# Antibody Fv design against a Microviridae nonstructural protein

The target was a nonstructural protein from unclassified Microviridae, or possibly one domain of it.

Target sequence: MKHAVFSVRDTCVGSFLLPMFFQNGAAAVRALGDAVNRPDKDNNFHQHPEHYQLYRVGDFDDETGMLESQVPEFLVDCQSLVR

Starting Fv, numbered sequentially along each chain: VH: EVQLQESGPSLVKPSQTLSLTCSVTGDSIADSVQSWIRKFPGNKLEYMGYINLVGSANYHPSLKSRISITRDTSKNQYYLQLNSVTTEDTATYYCASKNFRVWGAGTTVTVSS VL: DIVLTQSPATLSVTPGDSVSLSCRASQSVYSDQHWYQQKSHESPRLLIKYASTRFSGIPSRFSGSGSGTDFTLSINSVETEDFGMYFCQQLYKLPFTFGGGTKLEIK

This is the structural model for those sequences.
């Protein structure tokens, strides 16, 4: 089966953080929203949500072990997830 | 297969509110970012804003005080409201989906008394 | 706002010529730059996404290159259907912005 692969881009440096796996975009957005709203001083998503953007970047097939990349697809900015 | 179609008035008087609808078929608007863009006379394109997968909107800062983007996922439609229009808002308005990969045909709106 | 400057503003060519269109960003957008074509009375059509990836159904005569601040759209052997407006766009930083366009017209 294929697992969707997501990554958060840090727009201050233009790089993508380590990838994450979720069932779909809605699940990824929900998890990222929880992270954005966790009020820790060491939590950059909470401290600087305007710097982070969520993208879908590929799929992982757990039967073949193949990671299939795609051109990154923007889904949401973290500032929009602040509650 | 995804198709977008703009609808609304072609003429709006200054100081009134411009209201447009984007109707989407072939995909759910809940699954991607939905955007509004306009093209001014003279071929200048301006991103206006988007509404994301959770229904939160982001707006161009120059429009933030008078723009609203909303959606109705049950109708698979999203909407633009632009308040207090002037003749400088005369443009062709486009809706777009899937990170600007799919565009509607556009609707021309003239702001004139 | 990130300003995208396209040059030339107008490019007059004969079918069969090869051309290059320039887009320069006021700050790095890395590879988050995209090219669109718009013909008269039509909506914009995505040609190249992420600086160099042709969108589905786009002829191989179109190619994009560059990263950072300097981007080029190349059209190898222009065809009569290629005349129209070409816009670059950045999707790196809000607000997303477009360039002023290059008009490709028949000589």
């Amino acid at each position: 089966m294929k697992h969707a692969v997501f990554s958060v881009r840090d727009t201050c440096v233009g790089s993508f953080l380590l990838p994450m796996f979720f069932q779909n975009g809605a699940a990824a957005v929900r998890a990222l929203g929880d992270a954005v709203n966790r009020p820790d001083k060491d939590n950059n998503f909470h401290q600087h949500p305007e710097h982070y953007q969520l993208y879908r970047v590929g799929d992982f097939d757990d039967e073949t072990g193949m990671l299939e990349s795609q051109v990154p697809e923007f889904l949401v900015d973290c500032q929009s997830l602040v509650r | 297969e995804v198709q977008l179609q703009e609808s609304g008035p072609s003429l709006v008087k200054p100081s009134q509110t411009l209201s447009l609808t984007c109707s989407v078929t072939g995909d759910s608007i809940a699954d991607s970012v939905q955007s509004w863009i306009r093209k001014f006379p003279g071929n200048k394109l301006e991103y206006m804003g988007y509404i994301n997968l959770v229904g939160s909107a982001n707006y161009h800062p120059s429009l933030k005080s008078r723009i609203s983007i909303t959606r109705d996922t049950s109708k698979n439609q999203y909407y633009l409201q632009l308040n207090s229009v002037t003749t400088e808002d005369t443009a062709t308005y486009y809706c777009a989906s899937k990170n600007f990969r799919v565009w509607g045909a556009g609707t021309t709106v003239t702001v004139s008394s | 706002d990130i300003v995208l400057t396209q040059s030339p503003a107008t490019l007059s060519v004969t079918p069969g010529d090869s051309v290059s269109l320039s887009c320069r960003a006021s700050q790095s957008v890395y590879s988050d730059q995209h090219w669109y074509q718009q013909k008269s009375h039509e909506s914009p059509r995505l040609l190249i996404k992420y600086a160099s990836t042709r969108f589905s159904g786009i002829p191989s005569r179109f190619s994009g290159s560059g990263s950072g601040t300097d981007f080029t759209l190349s059209i190898n052997s222009v065809e009569t259907e290629d005349f129209g407006m070409y816009f670059c766009q950045q999707l790196y930083k809000l607000p997303f912005t477009f360039g002023g366009g290059t008009k490709l017209e028949i000589k």

All structures and binding effects described here were predicted by a computational model, not measured.

## 1. Heavy-chain L53K

The first mutation put a positive charge in place of L53 in CDR-H2. The starting design had no reliable pose, so the leucine had no assignable contacts. Per the model, L53K probably lowered affinity for the target. The mutant could not be placed reliably either, leaving no structural explanation, and the starting design was kept.

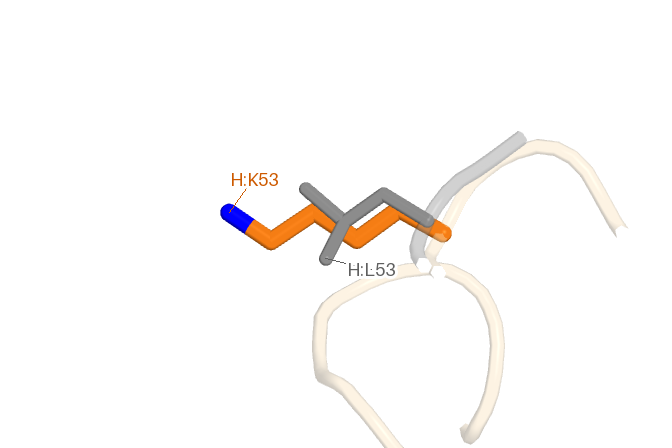
Heavy-chain L53K, with the old binder overlaid on the new pose and no target residue near enough to draw; close-ups show old side chains in gray, new ones in orange and target residues in blue. These views use one predicted model apiece and draw its polar contacts as dashes; some don't hold up in repeat predictions, and the text doesn't count them.

## 2. Heavy-chain N58S and light-chain Y30F

This mutant shortened N58 in CDR-H2 and removed the hydroxyl from Y30 in CDR-L1, neither of which had dependable contacts. Its predicted complex was likely tighter than that of the starting design, and both mutations were carried forward.

A defined pose emerged, with S58 hydrogen-bonded to target D77 and F30 lying against target G14. A small hydroxyl suits a carboxylate, and glycine leaves backbone exposed for a ring to cover, so either could have helped.

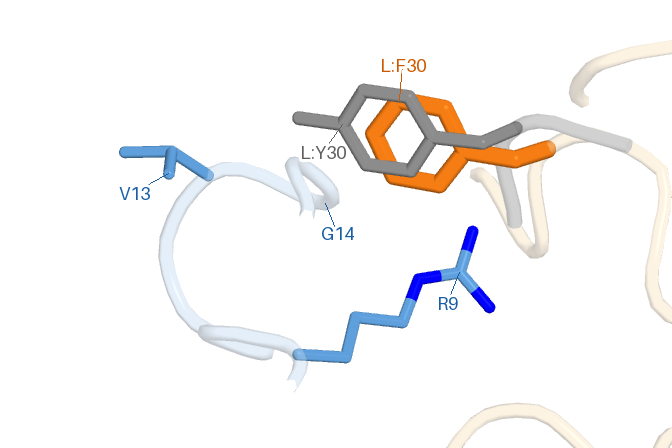
Light-chain Y30F with target R9, V13 and G14.

## 3. Heavy-chain N99L and light-chain F30Y

N99 in CDR-H3 had hydrogen-bonded to target E73 and the backbone of target F74, while F30 rested on target G14. When N99L and F30Y were introduced, the modelled complex was about as tight as before, and neither was kept.

L99 traded the hydrogen bonds for packing against F74, Y30 still covered G14, and heavy-chain L53 gained contact with target A26. Nonpolar contact may have offset the lost bonds.

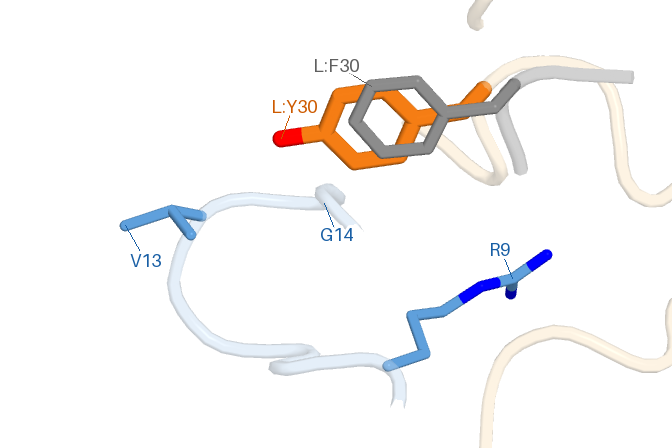
Light-chain F30Y with target R9, V13 and G14.

## 4. Heavy-chain S56N

S56 in CDR-H2 had only grazed target S80. The predicted interaction of the S56N mutant kept roughly the strength of the best design so far, and serine stayed. Asparagine brushed target S80 and L81, probably too lightly to matter.

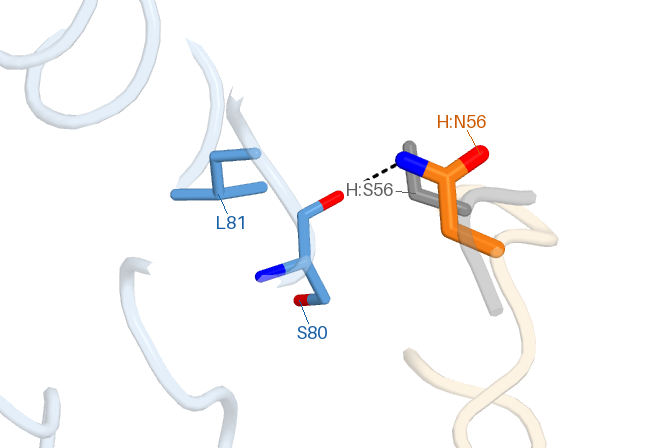
Heavy-chain S56N with target S80 and L81.

## 5. Heavy-chain N52H and light-chain F55V

N52 in CDR-H2 had rested against target V76, whereas F55 in CDR-L2 had no consistent target contact. Per the model, N52H with F55V probably lowered affinity, and the pair was dropped.

The pose became unreliable. Histidine may have crowded the site, or valine may have supported the light-chain loop less well than phenylalanine.

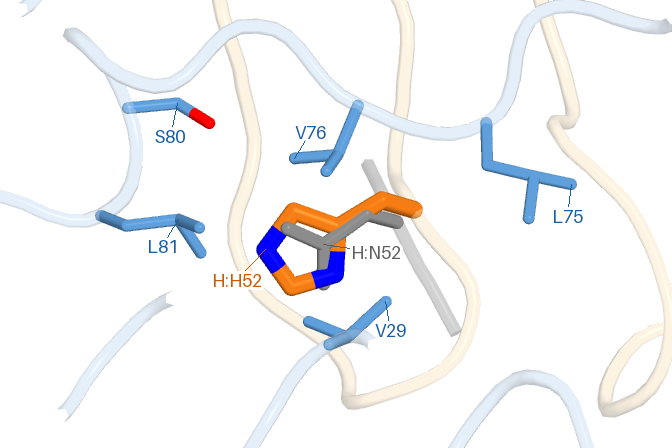
Heavy-chain N52H with target V29, L75, V76, S80 and L81.

## 6. Heavy-chain N99A and R101E

In CDR-H3, N99 had hydrogen-bonded to target E73 and the F74 backbone, and R101 had formed a salt bridge with E73. The predicted complex bearing N99A and R101E was likely no different in strength from the best design so far, which was retained.

A99 lay against F74, and E101 hardly reached E73. Meanwhile, light-chain K49 gained contact with target V71 and a hydrogen bond to the target P72 backbone, and the light-chain Y92 backbone bonded to target R9. These gains may have compensated for the lost salt bridge.

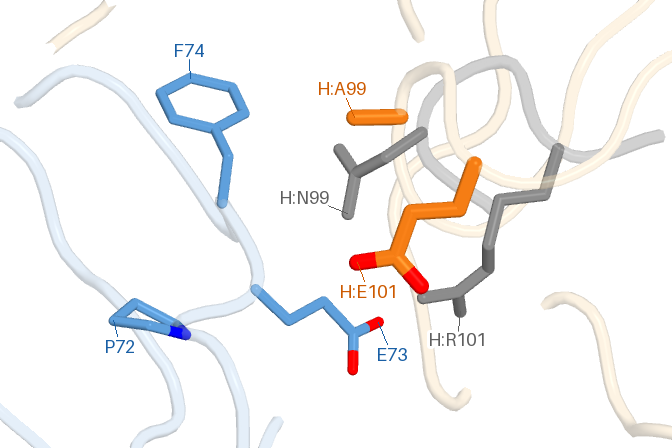
Heavy-chain N99A and R101E with target P72, E73 and F74.

## 7. Heavy-chain L53Y and S56I

L53 had touched target G25, and S56 had skimmed target S80. When L53Y and S56I enlarged both side chains, the computed complex was neither clearly tighter nor weaker, so they were set aside.

Y53 contacted target G25, V29 and L75 and hydrogen-bonded to the backbones of A26 and L75, while I56 settled against S80. The pose shifted. Heavy-chain N52 gained a bond to S80, and light-chain D32 and K49 met target R9 and V71, respectively. However, heavy-chain Y50 lost its bonds to target D77, and heavy-chain V54 left A26. The added bulk apparently exchanged one set of contacts for another.

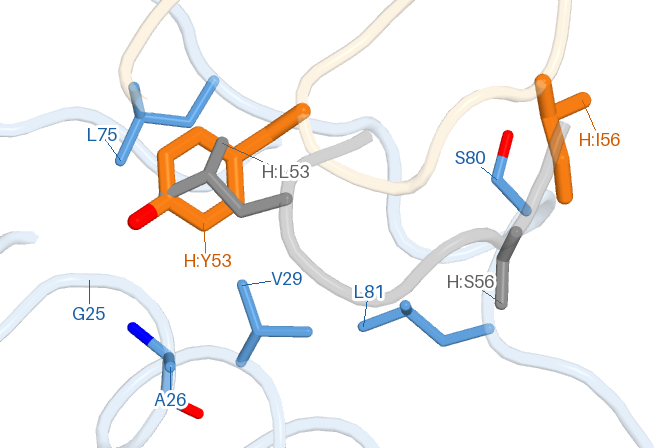
Heavy-chain L53Y and S56I with target G25, A26, V29, L75, S80 and L81.

## 8. Heavy-chain N99T and light-chain F96R

N99 had bonded to target E73 and the F74 backbone, and F96 in CDR-L3 had packed against F74. The modelled interaction of the N99T and F96R mutant lost strength against the best design so far, and both mutations were discarded.

No dependable pose remained. Since leucine and alanine had been tolerated at position 99, the likelier cause was a charged arginine replacing an aromatic partner of F74, although threonine could also have contributed.

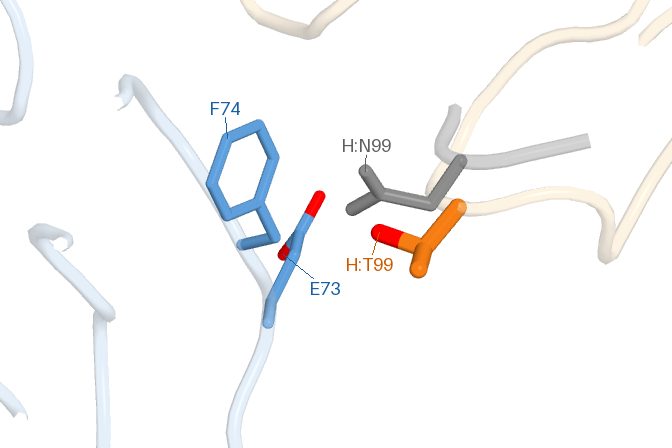
Heavy-chain N99T with target E73 and F74.

## 9. Heavy-chain N99D and light-chain Y92N

N99 had its bonds to target E73 and the F74 backbone. Y92 in CDR-L3 had covered target R9, T11 and G14, hydrogen-bonded to the T11 backbone, and bonded through its own backbone to target Q53. Per the model, N99D with Y92N probably boosted affinity by a large margin, and this became the best design so far.

D99 lay against E73 and F74 and kept the F74 backbone bond. N92 preserved both hydrogen bonds without the ring's packing. New bonds joined the heavy-chain D31 backbone to target R56, heavy-chain Y50 to target S80, and heavy-chain R101 to the target V71 backbone, while light-chain Y50 lost contact with V71.

An aspartate beside E73 would not ordinarily be favorable, so the gain may have been indirect, with D99 orienting R101 or the smaller N92 letting the Fv settle. Neither mutation was tested alone.

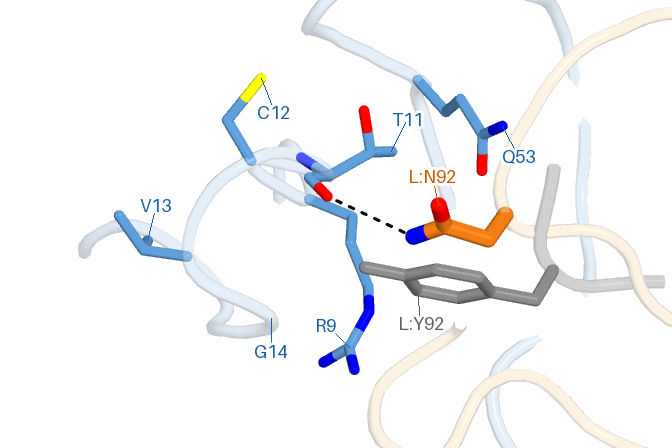
Light-chain Y92N with target R9, T11, C12, V13, G14 and Q53.

## 10. Light-chain F96W

F96 had leaned on target F74. The predicted complex bearing F96W was likely about as tight as with the best design so far, and phenylalanine stayed. Tryptophan kept the F74 contact, and heavy-chain V54 picked up target R30. Either aromatic ring seemed sufficient here.

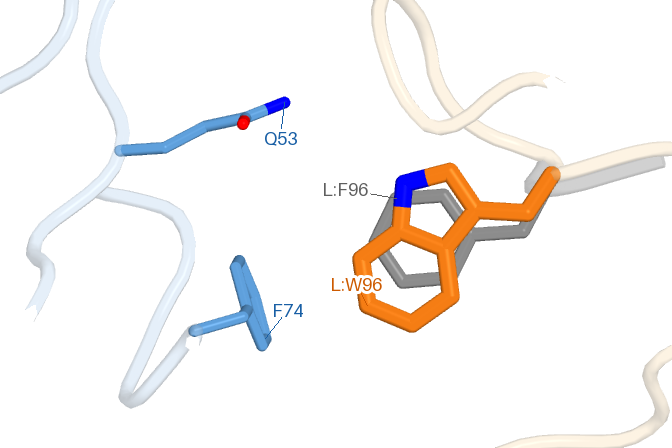
Light-chain F96W with target Q53 and F74.

## 11. Heavy-chain V54L

V54 in CDR-H2 had sat against A26 and V29 on a target helix. When V54L was introduced, the modelled complex was tighter, and the mutation was carried forward.

Leucine contacted A26, V29 and R30. Valine had also reached R30 in mutant 10 without benefit, so the gain probably reflected a longer nonpolar side chain fitting the helix surface more fully.

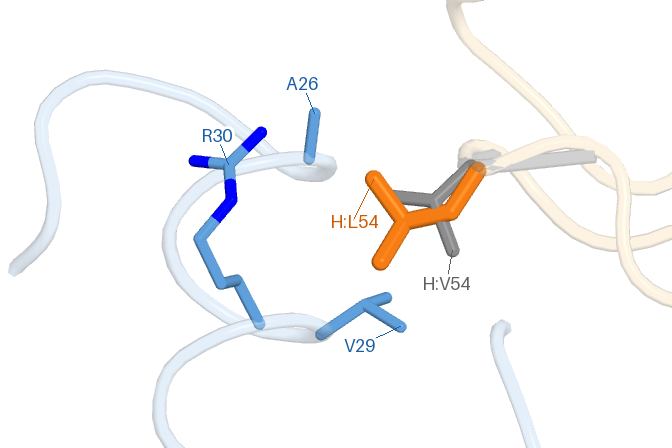
Heavy-chain V54L with target A26, V29 and R30.

## 12. Heavy-chain N52H and light-chain L94M

N52 had made only glancing contact with target V29, L75, V76 and L81, and L94 in CDR-L3 had rested on target D77. The predicted interaction of the N52H and L94M mutant lost strength against the best design so far, and neither mutation was kept.

H52 pressed against V76, while M94 scarcely met D77. Both mutants carrying N52H had fared worse, suggesting that its ring fitted poorly, though it was never isolated.

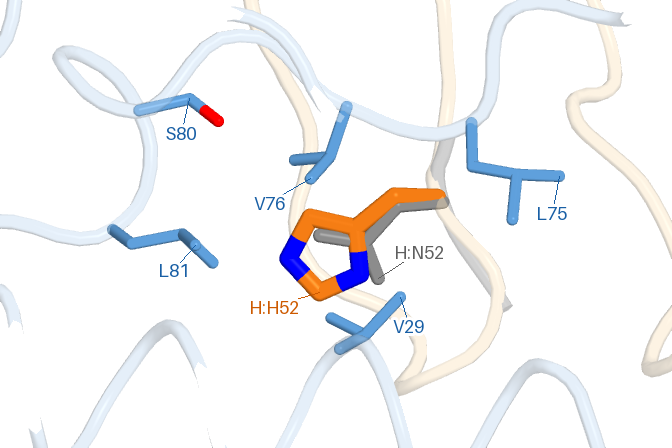
Heavy-chain N52H with target V29, L75, V76, S80 and L81.

## 13. Heavy-chain K98G and D99N

K98 in CDR-H3 had grazed target E73, and D99 had contacted E73 and F74 and bonded to the F74 backbone. Per the model, K98G with D99N probably lowered affinity, so the best design so far stood.

G98 still only grazed E73, and N99 retained just the packing against F74. Heavy-chain R101 lost its E73 contact and its bonds to the backbones of target V71 and P72. Removing the aspartate may have released R101, or glycine may have loosened the loop.

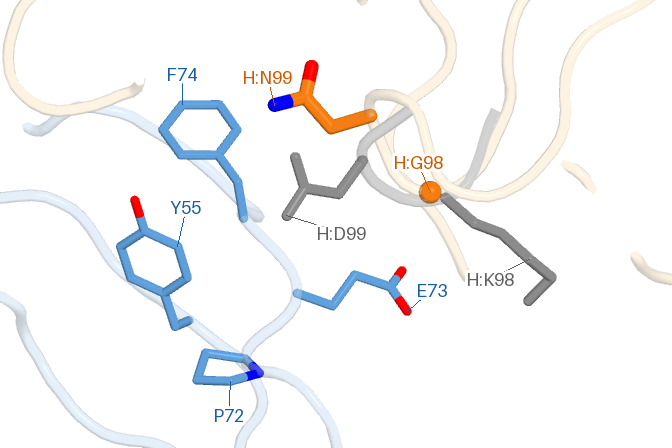
Heavy-chain D99N and K98G with target Y55, P72, E73 and F74.

## 14. Heavy-chain L54V and D99A

L54 had covered target A26, V29 and R30, while D99 had engaged target E73 and F74. The computed complex bearing L54V and D99A was likely looser than with the best design so far, and both were dropped.

V54 touched the same helix residues, but heavy-chain L53 lost A26. A99 kept only the F74 packing, and although heavy-chain K98 gained contact with E73, R101 again lost its bonds to the target V71 and P72 backbones. That repetition supported a role for D99 in positioning R101, but undoing V54L could itself have explained the decline.

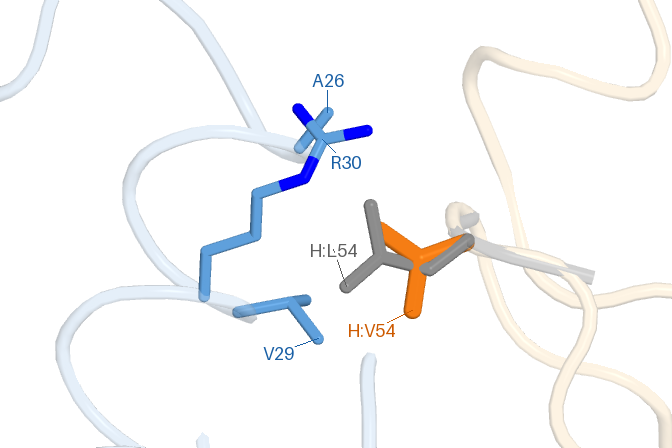
Heavy-chain L54V with target A26, V29 and R30.

## 15. Light-chain L94M and F96W

L94 had lain against target D77, and F96 against target F74. When L94M and F96W were introduced, the predicted complex was essentially unchanged in strength, and neither was adopted.

W96 maintained the F74 contact, and M94 only brushed D77. With F96W already neutral alone, L94M appeared to cost little, which pointed further toward N52H as the liability in mutant 12.

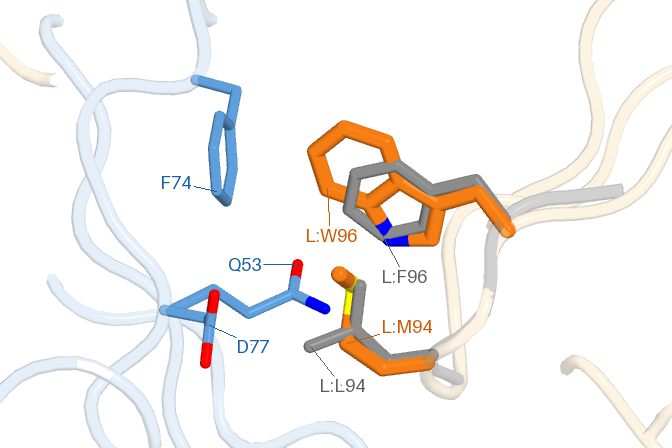
Light-chain F96W and L94M with target Q53, F74 and D77.

## The final design and what the predictions favored

The best design overall was mutant 11, carrying heavy-chain V54L, N58S and N99D and light-chain Y30F and Y92N. It had a confidently modelled interface and was predicted to bind far more tightly than the starting design.

Final sequence: VH: EVQLQESGPSLVKPSQTLSLTCSVTGDSIADSVQSWIRKFPGNKLEYMGYINLLGSASYHPSLKSRISITRDTSKNQYYLQLNSVTTEDTATYYCASKDFRVWGAGTTVTVSS VL: DIVLTQSPATLSVTPGDSVSLSCRASQSVFSDQHWYQQKSHESPRLLIKYASTRFSGIPSRFSGSGSGTDFTLSINSVETEDFGMYFCQQLNKLPFTFGGGTKLEIK

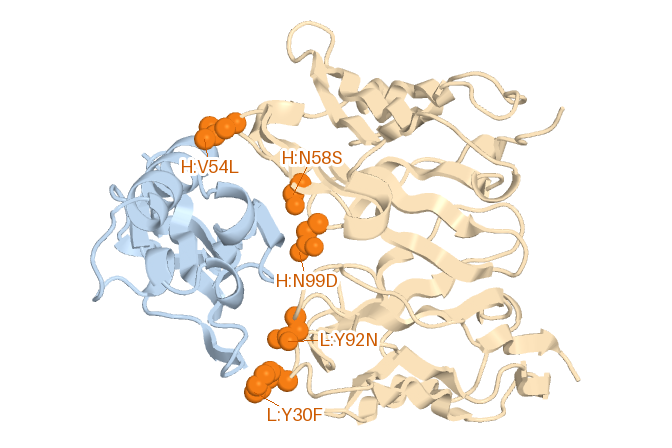
The whole final complex, with the target in pale blue, the binder in pale orange and side chains that differ from the start as orange spheres.

The predictions favored nonpolar and aromatic side chains around the target strand from E73 to D77. Target F74 was surrounded by heavy-chain V33, Y50 and D99 and light-chain F96, where tryptophan also served. Heavy-chain Y50 added hydrogen bonds to target D77 and S80. Aspartate at heavy-chain 99 was favored in combination, bonding to the F74 backbone and perhaps holding R101 against the target V71 and P72 backbones.

The target helix from G25 to R30 suited leucines at heavy-chain 53 and 54, with V54L the only gain traced to a single mutation. On the light chain, the favored arrangement placed an aromatic residue at 30 over target C12 to G14, polar S31 and acidic D32 at target R9, and Y50 against target R9, F16 and P72. A compact N92 sufficed to bond to target T11 and Q53.

The predictions argued against lysine at heavy-chain 53 and, less directly because they came in pairs, against histidine at heavy-chain 52, arginine at light-chain 96 and replacing heavy-chain D99. Larger side chains at heavy-chain 53 and 56 brought no predicted benefit.